Designing a minibinder against a colicin immunity protein

An arginine on a loop marks this site on the target, a colicin immunity protein from Pseudomonadota. Elsewhere the site offers acidic, aromatic and aliphatic side chains.

Target sequence: MEIKQKNNLVDRSLVYGNENDFYDLGGSIIMKLTPQAAMSVCKSAAKRGVLIWRIEGGIKHLPSTEFPCGAFEARLDCIWDGPNPPMSMQEAAIVNRQAYDFIKEESLNHNAFIITATEVNKNYNRS

The starting binder, a helical protein of 94 residues: MTPEEIAKKGGPDGLEILKLLIELVKSDDVKEQKRIIKKIIEIIKKNPEQYKVADMIAQAIEYRAFEAGDLELLRLLIRLFDALRYKVLKMLNQ

Predicted starting complex, target first:
Amino acid sequence: MEIKQKNNLVDRSLVYGNENDFYDLGGSIIMKLTPQAAMSVCKSAAKRGVLIWRIEGGIKHLPSTEFPCGAFEARLDCIWDGPNPPMSMQEAAIVNRQAYDFIKEESLNHNAFIITATEVNKNYNRS
Amino acid sequence: MTPEEIAKKGGPDGLEILKLLIELVKSDDVKEQKRIIKKIIEIIKKNPEQYKVADMIAQAIEYRAFEAGDLELLRLLIRLFDALRYKVLKMLNQ
């Protein structure tokens, strides 16, 4: 998967329900996902060469009198941080399962998740 | 427009909001983040027109991070500023 910073096609007001939206649109950092879609993203990430690097949870409020167009309540206390790349795809699968488990547990109290993802081979060392 | 130019148009309150937004981004502690958000909310409560100024400043800071290619900063900015936007909208719609 290409993890790209060009996210103009992602609608930040929506919560996306399909893992293919994440991978096809470059959802890293900005796309809100349902718990089921977010878990699916994590489950398939390693075979795509993708490392789940951070999960951030929140509550999407539907349109109502209080929020006529809805609202997103970002929960500052619902955060999971993973290790930095590079790593093998086998190591990434273990990390990505931890991210999956975090979403599963936090979905009891949160209905939308933002995933930060990177390539397993990405080198953050400065030359 | 730069965050600084937008803040100037908001007068003293706009400049204070910019200062608080920078402090919010630099904070590592959730309690401190919530305290700073509360201070911003109190400014906007006294002058609701400052919400538009605050939102424009936040967007300009996000854009600066996006243009710089600083995706880690952009992620942090989006999370913190979305939390702020939610609390302000909740207050203004009560």
């Amino acid at each position: 998967m290409e993890i790209k910073q060009k996210n103009n096609l992602v609608d930040r007001s929506l919560v996306y329900g399909n893992e293919n939206d994440f991978y096809d649109l470059g959802g890293s950092i900005i796309m809100k996902l349902t718990p089921q879609a977010a878990m699916s993203v994590c489950k398939s990430a390693a075979k795509r060469g993708v490392l789940i690097w951070r999960i951030e949870g929140g509550i999407k409020h539907l349109p109502s009198t209080e929020f006529p167009c809805g609202a997103f309540e970002a929960r500052l206390d619902c955060i999971w941080d993973g290790p930095n790349p590079p790593m093998s795809m086998q190591e990434a699968a273990i990390v990505n399962r931890q991210a999956y488990d975090f979403i599963k547990e936090e979905s009891l109290n949160h209905n939308a998740f933002i995933i930060t993802a990177t390539e397993v081979n990405k080198n953050y060392n400065r030359s | 427009m730069t965050p600084e130019e937008i803040a100037k148009k908001g007068g003293p309150d706009g400049l204070e909001i910019l200062k608080l937004l920078i402090e919010l981004v630099k904070s590592d502690d959730v309690k401190e983040q919530k305290r700073i958000i509360k201070k911003i909310i109190e400014i906007i409560k006294k002058n609701p027109e400052q919400y538009k100024v605050a939102d424009m400043i936040a967007q300009a800071i996000e854009y600066r991070a996006f243009e710089a290619g600083d995706l880690e900063l952009l992620r942090l900015l989006i999370r913190l500023f979305d939390a702020l936007r939610y609390k302000v909208l909740k207050m203004l719609n009560q």

All structures and outcomes here are computed, and none has been measured. Residues belong to the binder unless identified as the target's.

1. Problem: What follows from mutating phenylalanine 66 to lysine, leucine 71 to isoleucine and isoleucine 78 to asparagine? Solution: The candidate comes out far ahead in the prediction and becomes the current lead. On helix 5, Asn78 replaces packing against target Arg12 with a hydrogen bond, while Ile71 eases away from target Ile29. Lys34, Glu72 and Asp82 gain salt bridges to target Asp77, Arg54 and Lys32, respectively. Better polar pairing may help, though no mutation is tested alone.

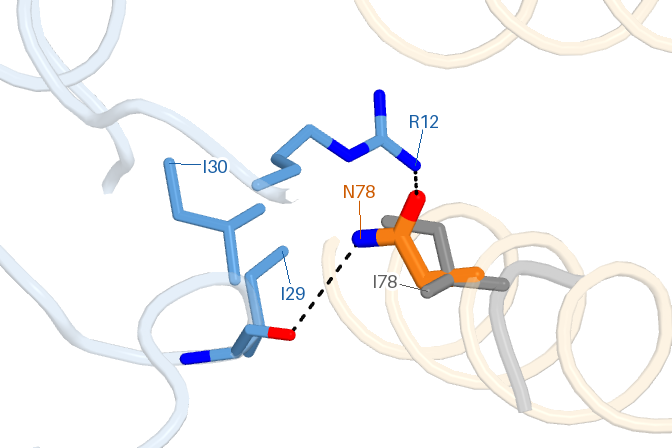
Isoleucine 78 to asparagine, old side chain gray and new orange, with target Arg12, Ile29 and Ile30 in blue. Dashes in these pictures mark polar contacts in a single prediction; the description keeps to bonds found in a majority of the models.

2. Problem: How do valine 30 to tyrosine and leucine 89 to tyrosine fare? Solution: They fall far behind in the prediction. Tyr89 reaches beyond target Phe67 to target His61, Leu62 and Ala71, but Tyr30 only grazes target Leu76, where valine nestled. The binder shifts and loses the Lys34 and Glu72 salt bridges, perhaps to accommodate the rings.

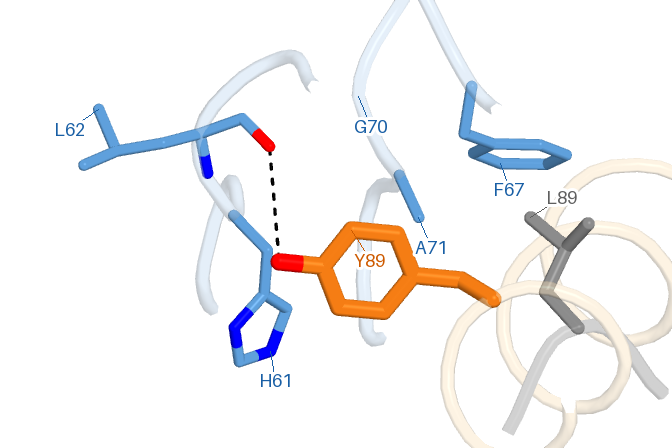
Leucine 89 to tyrosine, with target His61, Leu62, Phe67 and Ala71.

3. Problem: What about tyrosine 51 to leucine and tyrosine 63 to asparagine? Solution: The prediction puts this pair ahead, and both are kept. Neither helix 4 position has a steady target contact before or after. Leu89 gains target Ala71 and Glu72 loses its salt bridge, which does not clearly explain the improvement.

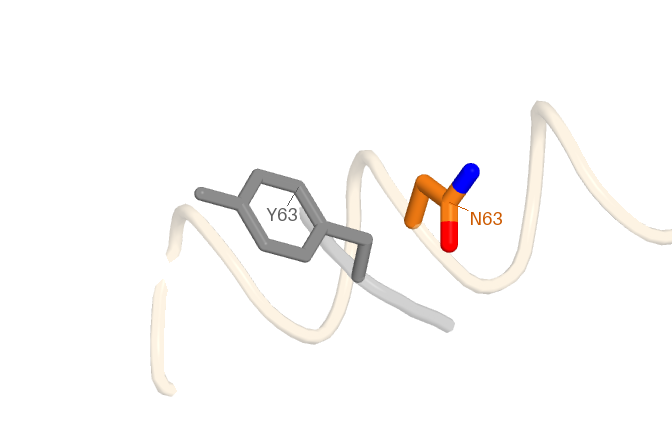
Tyrosine 63 to asparagine, with no target residue near enough to draw.

4. Problem: Where do isoleucine 37 to phenylalanine, arginine 75 to tyrosine and alanine 83 to aspartate leave the design? Solution: Far behind in the prediction, with no reliable placement on the target. Tyrosine cannot reproduce the salt bridge from Arg75 to target Glu56, and Asp83 puts a charge where alanine met target Leu76. Either could contribute.

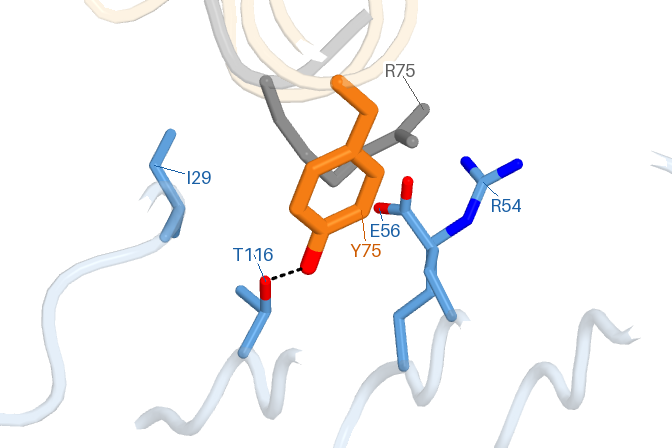
Arginine 75 to tyrosine, with target Ile29, Arg54, Glu56 and Thr116.

5. Problem: What comes of valine 30 to tryptophan, glutamine 33 to valine and asparagine 78 to valine? Solution: This candidate lands far behind in the prediction, its docking uncertain. Val30 on helix 3 rested against target Leu76 and Asp77, where tryptophan may be too bulky. Val78 also removes a polar group near target Arg12.

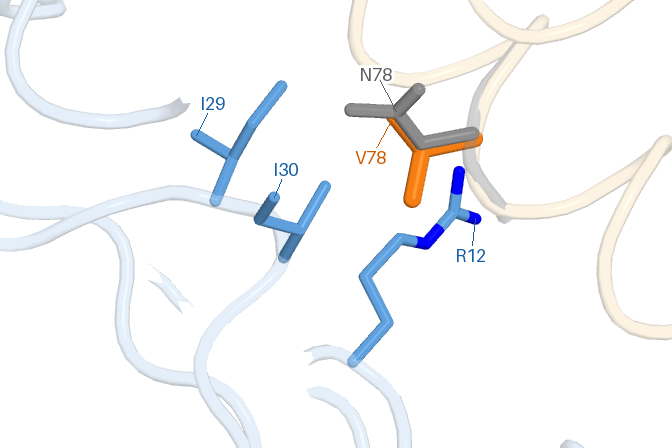
Asparagine 78 to valine, with target Arg12, Ile29 and Ile30.

6. Problem: What happens with lysine 66 to phenylalanine, asparagine 78 to threonine, arginine 79 to glutamate and alanine 83 to isoleucine? Solution: The prediction places them far behind and settles on no bound arrangement. Arg79 paired with target Glu56 and donated hydrogen bonds to the target backbone. Glutamate can do neither, making charge reversal a plausible but unisolated cause.

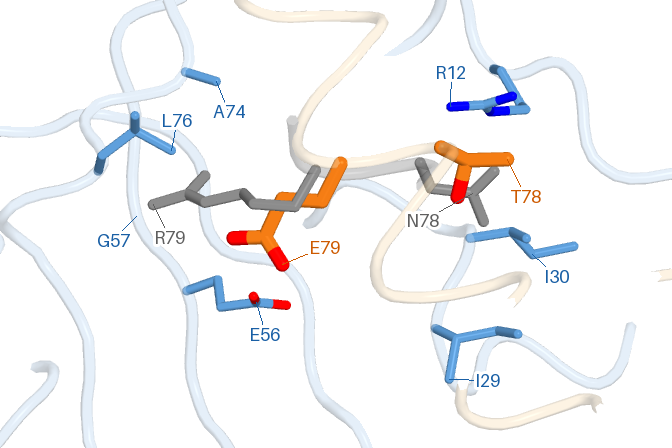
Arginine 79 to glutamate and asparagine 78 to threonine, overlaid on the earlier pose, with target Arg12, Ile30 and Glu56.

7. Problem: How does the design respond to glutamate 72 to glutamine and tyrosine 86 to arginine? Solution: It comes out far behind in the prediction, without a dependable pose. Glu72 only brushed target Arg54, whereas Tyr86 lay among target His61, Phe67, Ala71 and Phe72 and hydrogen-bonded to target Glu73. Losing that ring is the likelier cost.

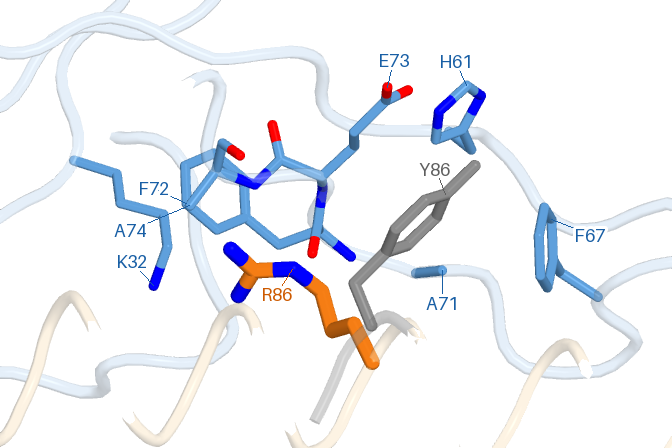
Tyrosine 86 to arginine, overlaid on the earlier pose, with target His61, Phe67, Phe72 and Glu73.

8. Problem: What do arginine 35 to glutamate and leucine 80 to arginine do? Solution: They come out ahead in the prediction and join the current lead. Position 35 stays off the interface, and Arg80 meets target Leu76 more lightly than leucine did. Asn78 gains packing with target Ile30, while Asp82 loses it with target Phe72. These contacts leave the gain unexplained.

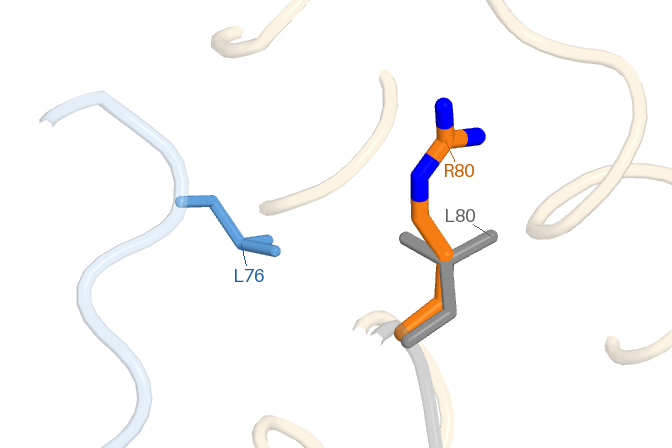
Leucine 80 to arginine, with target Leu76.

9. Problem: What results from valine 30 to leucine, alanine 83 to methionine, tyrosine 86 to phenylalanine and leucine 89 to alanine? Solution: The candidate drops far behind in the prediction and cannot be placed reliably. Phe86 lacks the hydroxyl for bonding to target Glu73, and Ala89 offers target Phe67 and Ala71 less surface. Larger side chains beside target Leu76 may also matter.

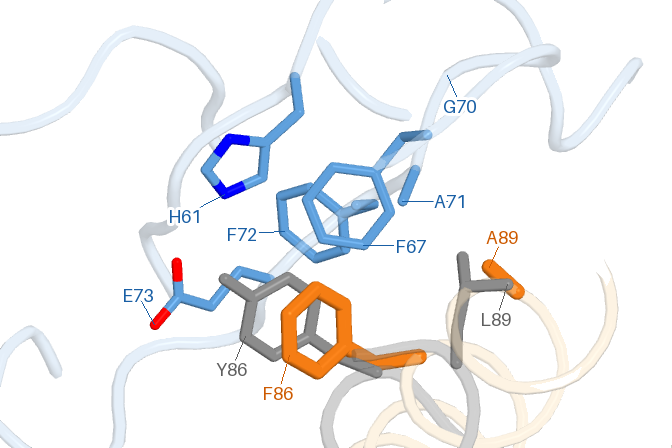
Tyrosine 86 to phenylalanine and leucine 89 to alanine, with target Phe67, Ala71 and Glu73.

10. Problem: How about leucine 21 to methionine, leucine 76 to valine and leucine 77 to alanine? Solution: In the prediction they come out ahead, so all three carry forward. None holds a steady target contact, before or after. Yet Glu62 gains a salt bridge to target Arg12, Leu74 meets target Asn7, and Asp82 regains target Phe72, suggesting indirect repacking.

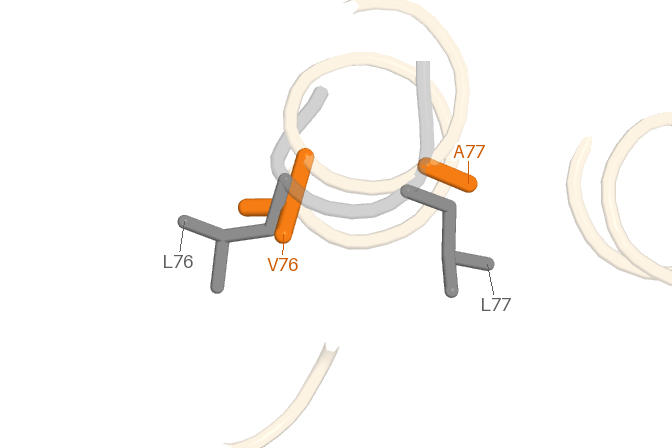
Leucine 76 to valine and leucine 77 to alanine, with no target residue close enough to show.

11. Problem: Where do alanine 83 to valine and tyrosine 86 to lysine stand? Solution: Far behind the current lead in the prediction, with no convincing pose. Position 83 grows beside target Leu76, and a flexible cation again replaces Tyr86. As in candidate 7, the target's aromatic patch seems to prefer the tyrosine.

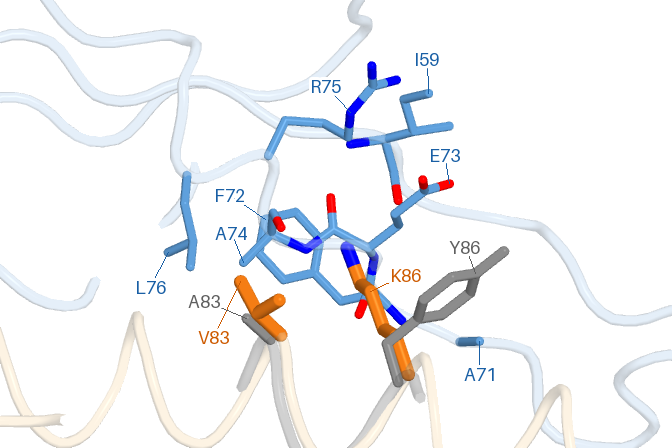
Tyrosine 86 to lysine and alanine 83 to valine, overlaid on the earlier pose, with target Phe72, Glu73 and Leu76.

12. Problem: What follows alanine 77 to isoleucine and alanine 83 to arginine? Solution: The pair finishes far behind in the prediction. Position 77 remains out of contact, while Arg83 keeps target Leu76 and adds target Ala74. However, Val30 and Lys34 lose target Asp77, and Arg79 loses target Leu76. In this setting, the longer side chains may displace their neighbors.

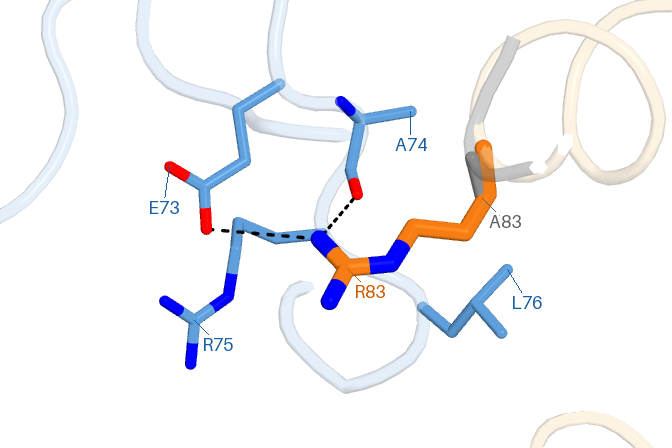
Alanine 83 to arginine, with target Glu73, Ala74, Arg75 and Leu76.

13. Problem: How do asparagine 78 to isoleucine, aspartate 82 to asparagine and arginine 85 to glutamate fare? Solution: The prediction leaves them far behind, with the binder's position unresolved. All three positions faced target Arg12. Removing the like charge of Arg85 looks helpful, but the Asn78 hydrogen bond and Asp82 salt bridge are given up too, which may cost more.

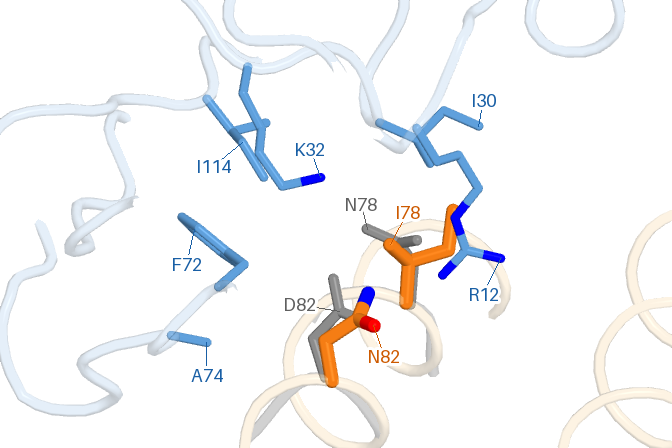
Asparagine 78 to isoleucine and aspartate 82 to asparagine, overlaid on the earlier pose, with target Arg12, Ile30, Lys32 and Phe72.

14. Problem: What about glutamine 33 to asparagine, isoleucine 37 to methionine, arginine 75 to phenylalanine and arginine 85 to tyrosine? Solution: This set comes out far behind in the prediction and docks differently. Positions 33 and 37 lose their light touch on target Leu76, and Tyr85 leans on target Arg12. Phe75 lies against target Glu56 without arginine's salt bridge, probably a poor exchange.

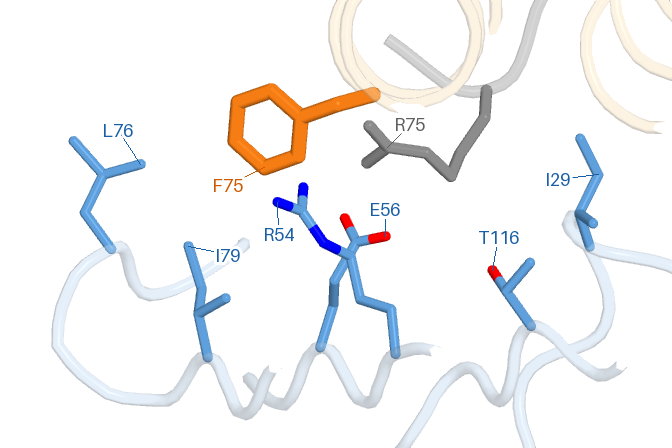
Arginine 75 to phenylalanine, with target Ile29, Arg54, Glu56 and Ile79.

15. Problem: What comes of arginine 75 to glutamate and asparagine 78 to threonine? Solution: In the prediction the candidate falls far behind, and its pose moves. Glu75 pairs with target Arg54 but sits near target Glu56, turning a former attraction into likely repulsion. Thr78 does not keep the hydrogen bond to target Arg12.

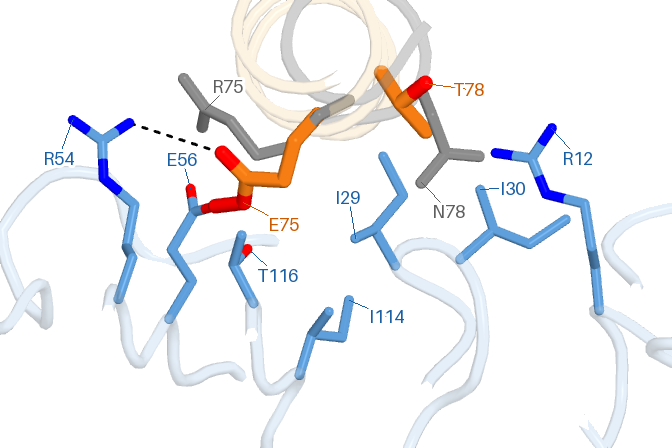
Arginine 75 to glutamate and asparagine 78 to threonine, with target Arg12, Ile29, Arg54 and Glu56.

16. Problem: What happens with lysine 34 to isoleucine, arginine 80 to tyrosine and lysine 90 to arginine? Solution: They end up far behind in the prediction. Ile34 trades a salt bridge with target Asp77 for packing against target Leu76, which position 80 no longer reaches. Arg90 keeps lysine's charge but loses its bridge to target Glu66 and contact with target Phe67. The binder shifts, possibly because these anchors are gone.

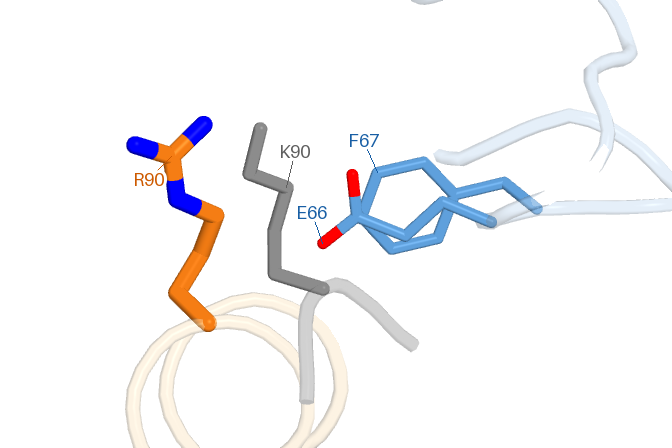
Lysine 90 to arginine, with target Glu66 and Phe67.

17. Problem: What results from alanine 83 to arginine, lysine 87 to arginine, leucine 89 to valine and methionine 91 to alanine? Solution: The candidate comes out ahead in the prediction and becomes the current lead. Position 83 leaves target Leu76, positions 87 and 91 stay out of contact, and Val89 retains target Phe67 but not target Ala71. The binder shifts: Val30 and Lys34 release their contacts, while on helix 4 Ala58 meets target Arg12 and Gln59 bonds to the backbone of target Val10 and Arg12. Arg83 also appears in candidate 12, so its effect seems to depend on its companions.

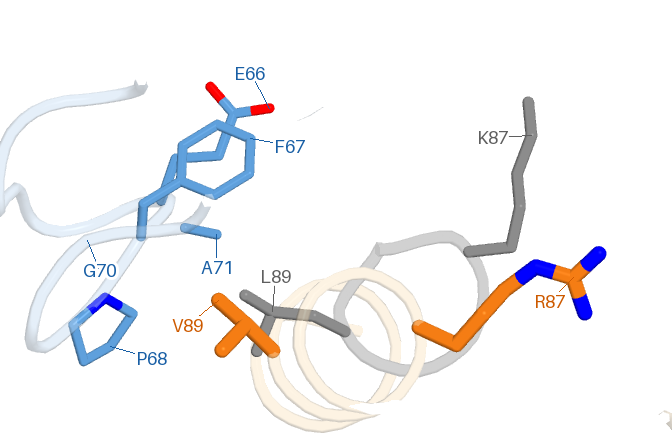
Leucine 89 to valine and lysine 87 to arginine, with target Glu66, Phe67 and Ala71.

18. Problem: How do glutamate 49 to glycine, asparagine 63 to arginine, arginine 79 to valine and arginine 85 to glutamine fare? Solution: The prediction puts them far behind, with no trustworthy pose. Asn63 touched target Leu9, Arg79 bridged to target Glu56, and Arg85 bonded to the backbone of target Cys69 and Gly70. Losing the arginines' reach and charge probably hurts.

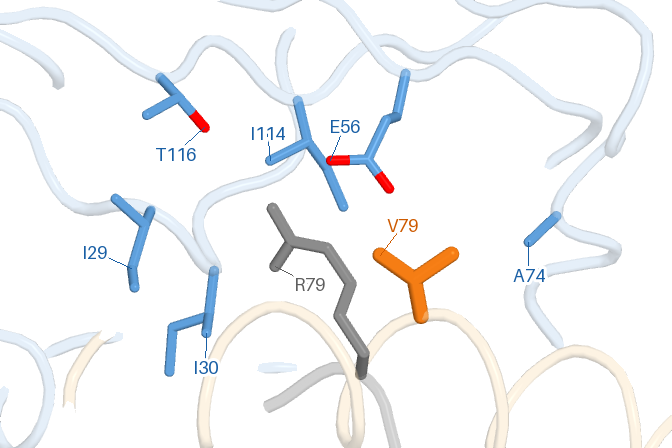
Arginine 79 to valine, with target Ile29, Glu56 and Ile114.

The best design overall is candidate 17, far ahead of the start in the prediction. It also carries the mutations of candidates 1, 3, 8 and 10.

Final sequence: MTPEEIAKKGGPDGLEILKLMIELVKSDDVKEQKEIIKKIIEIIKKNPEQLKVADMIAQAIENRAKEAGDIELLRVANRRFDRLRYRVVKALNQ

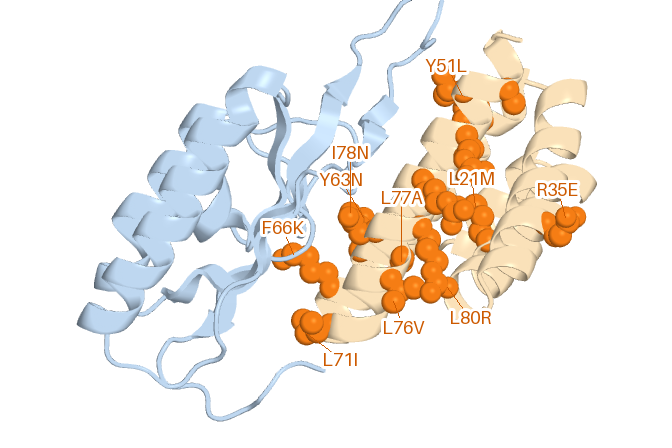
The final complex, target pale blue and binder pale orange, with side chains that differ from the start as orange spheres.

The predictions favor an interface carried by helix 5 and supported by helix 4. Target Arg12 is met by acidic Glu62 and Asp82, with polar Gln59 and Asn78 alongside. Target Glu56 suits a long cation, Arg79, while Ile71, Leu74 and Arg75 cover target Ile29 and Ile30. Around target Phe67, the favored set is tyrosine at 86, an aliphatic residue at 89, and lysine at 90 pairing with target Glu66.

The predictions disfavor replacing Arg75, Arg79 or Tyr86, stripping polar partners from target Arg12, and enlarging position 30. These lessons all come from combined mutations, so each remains an inference.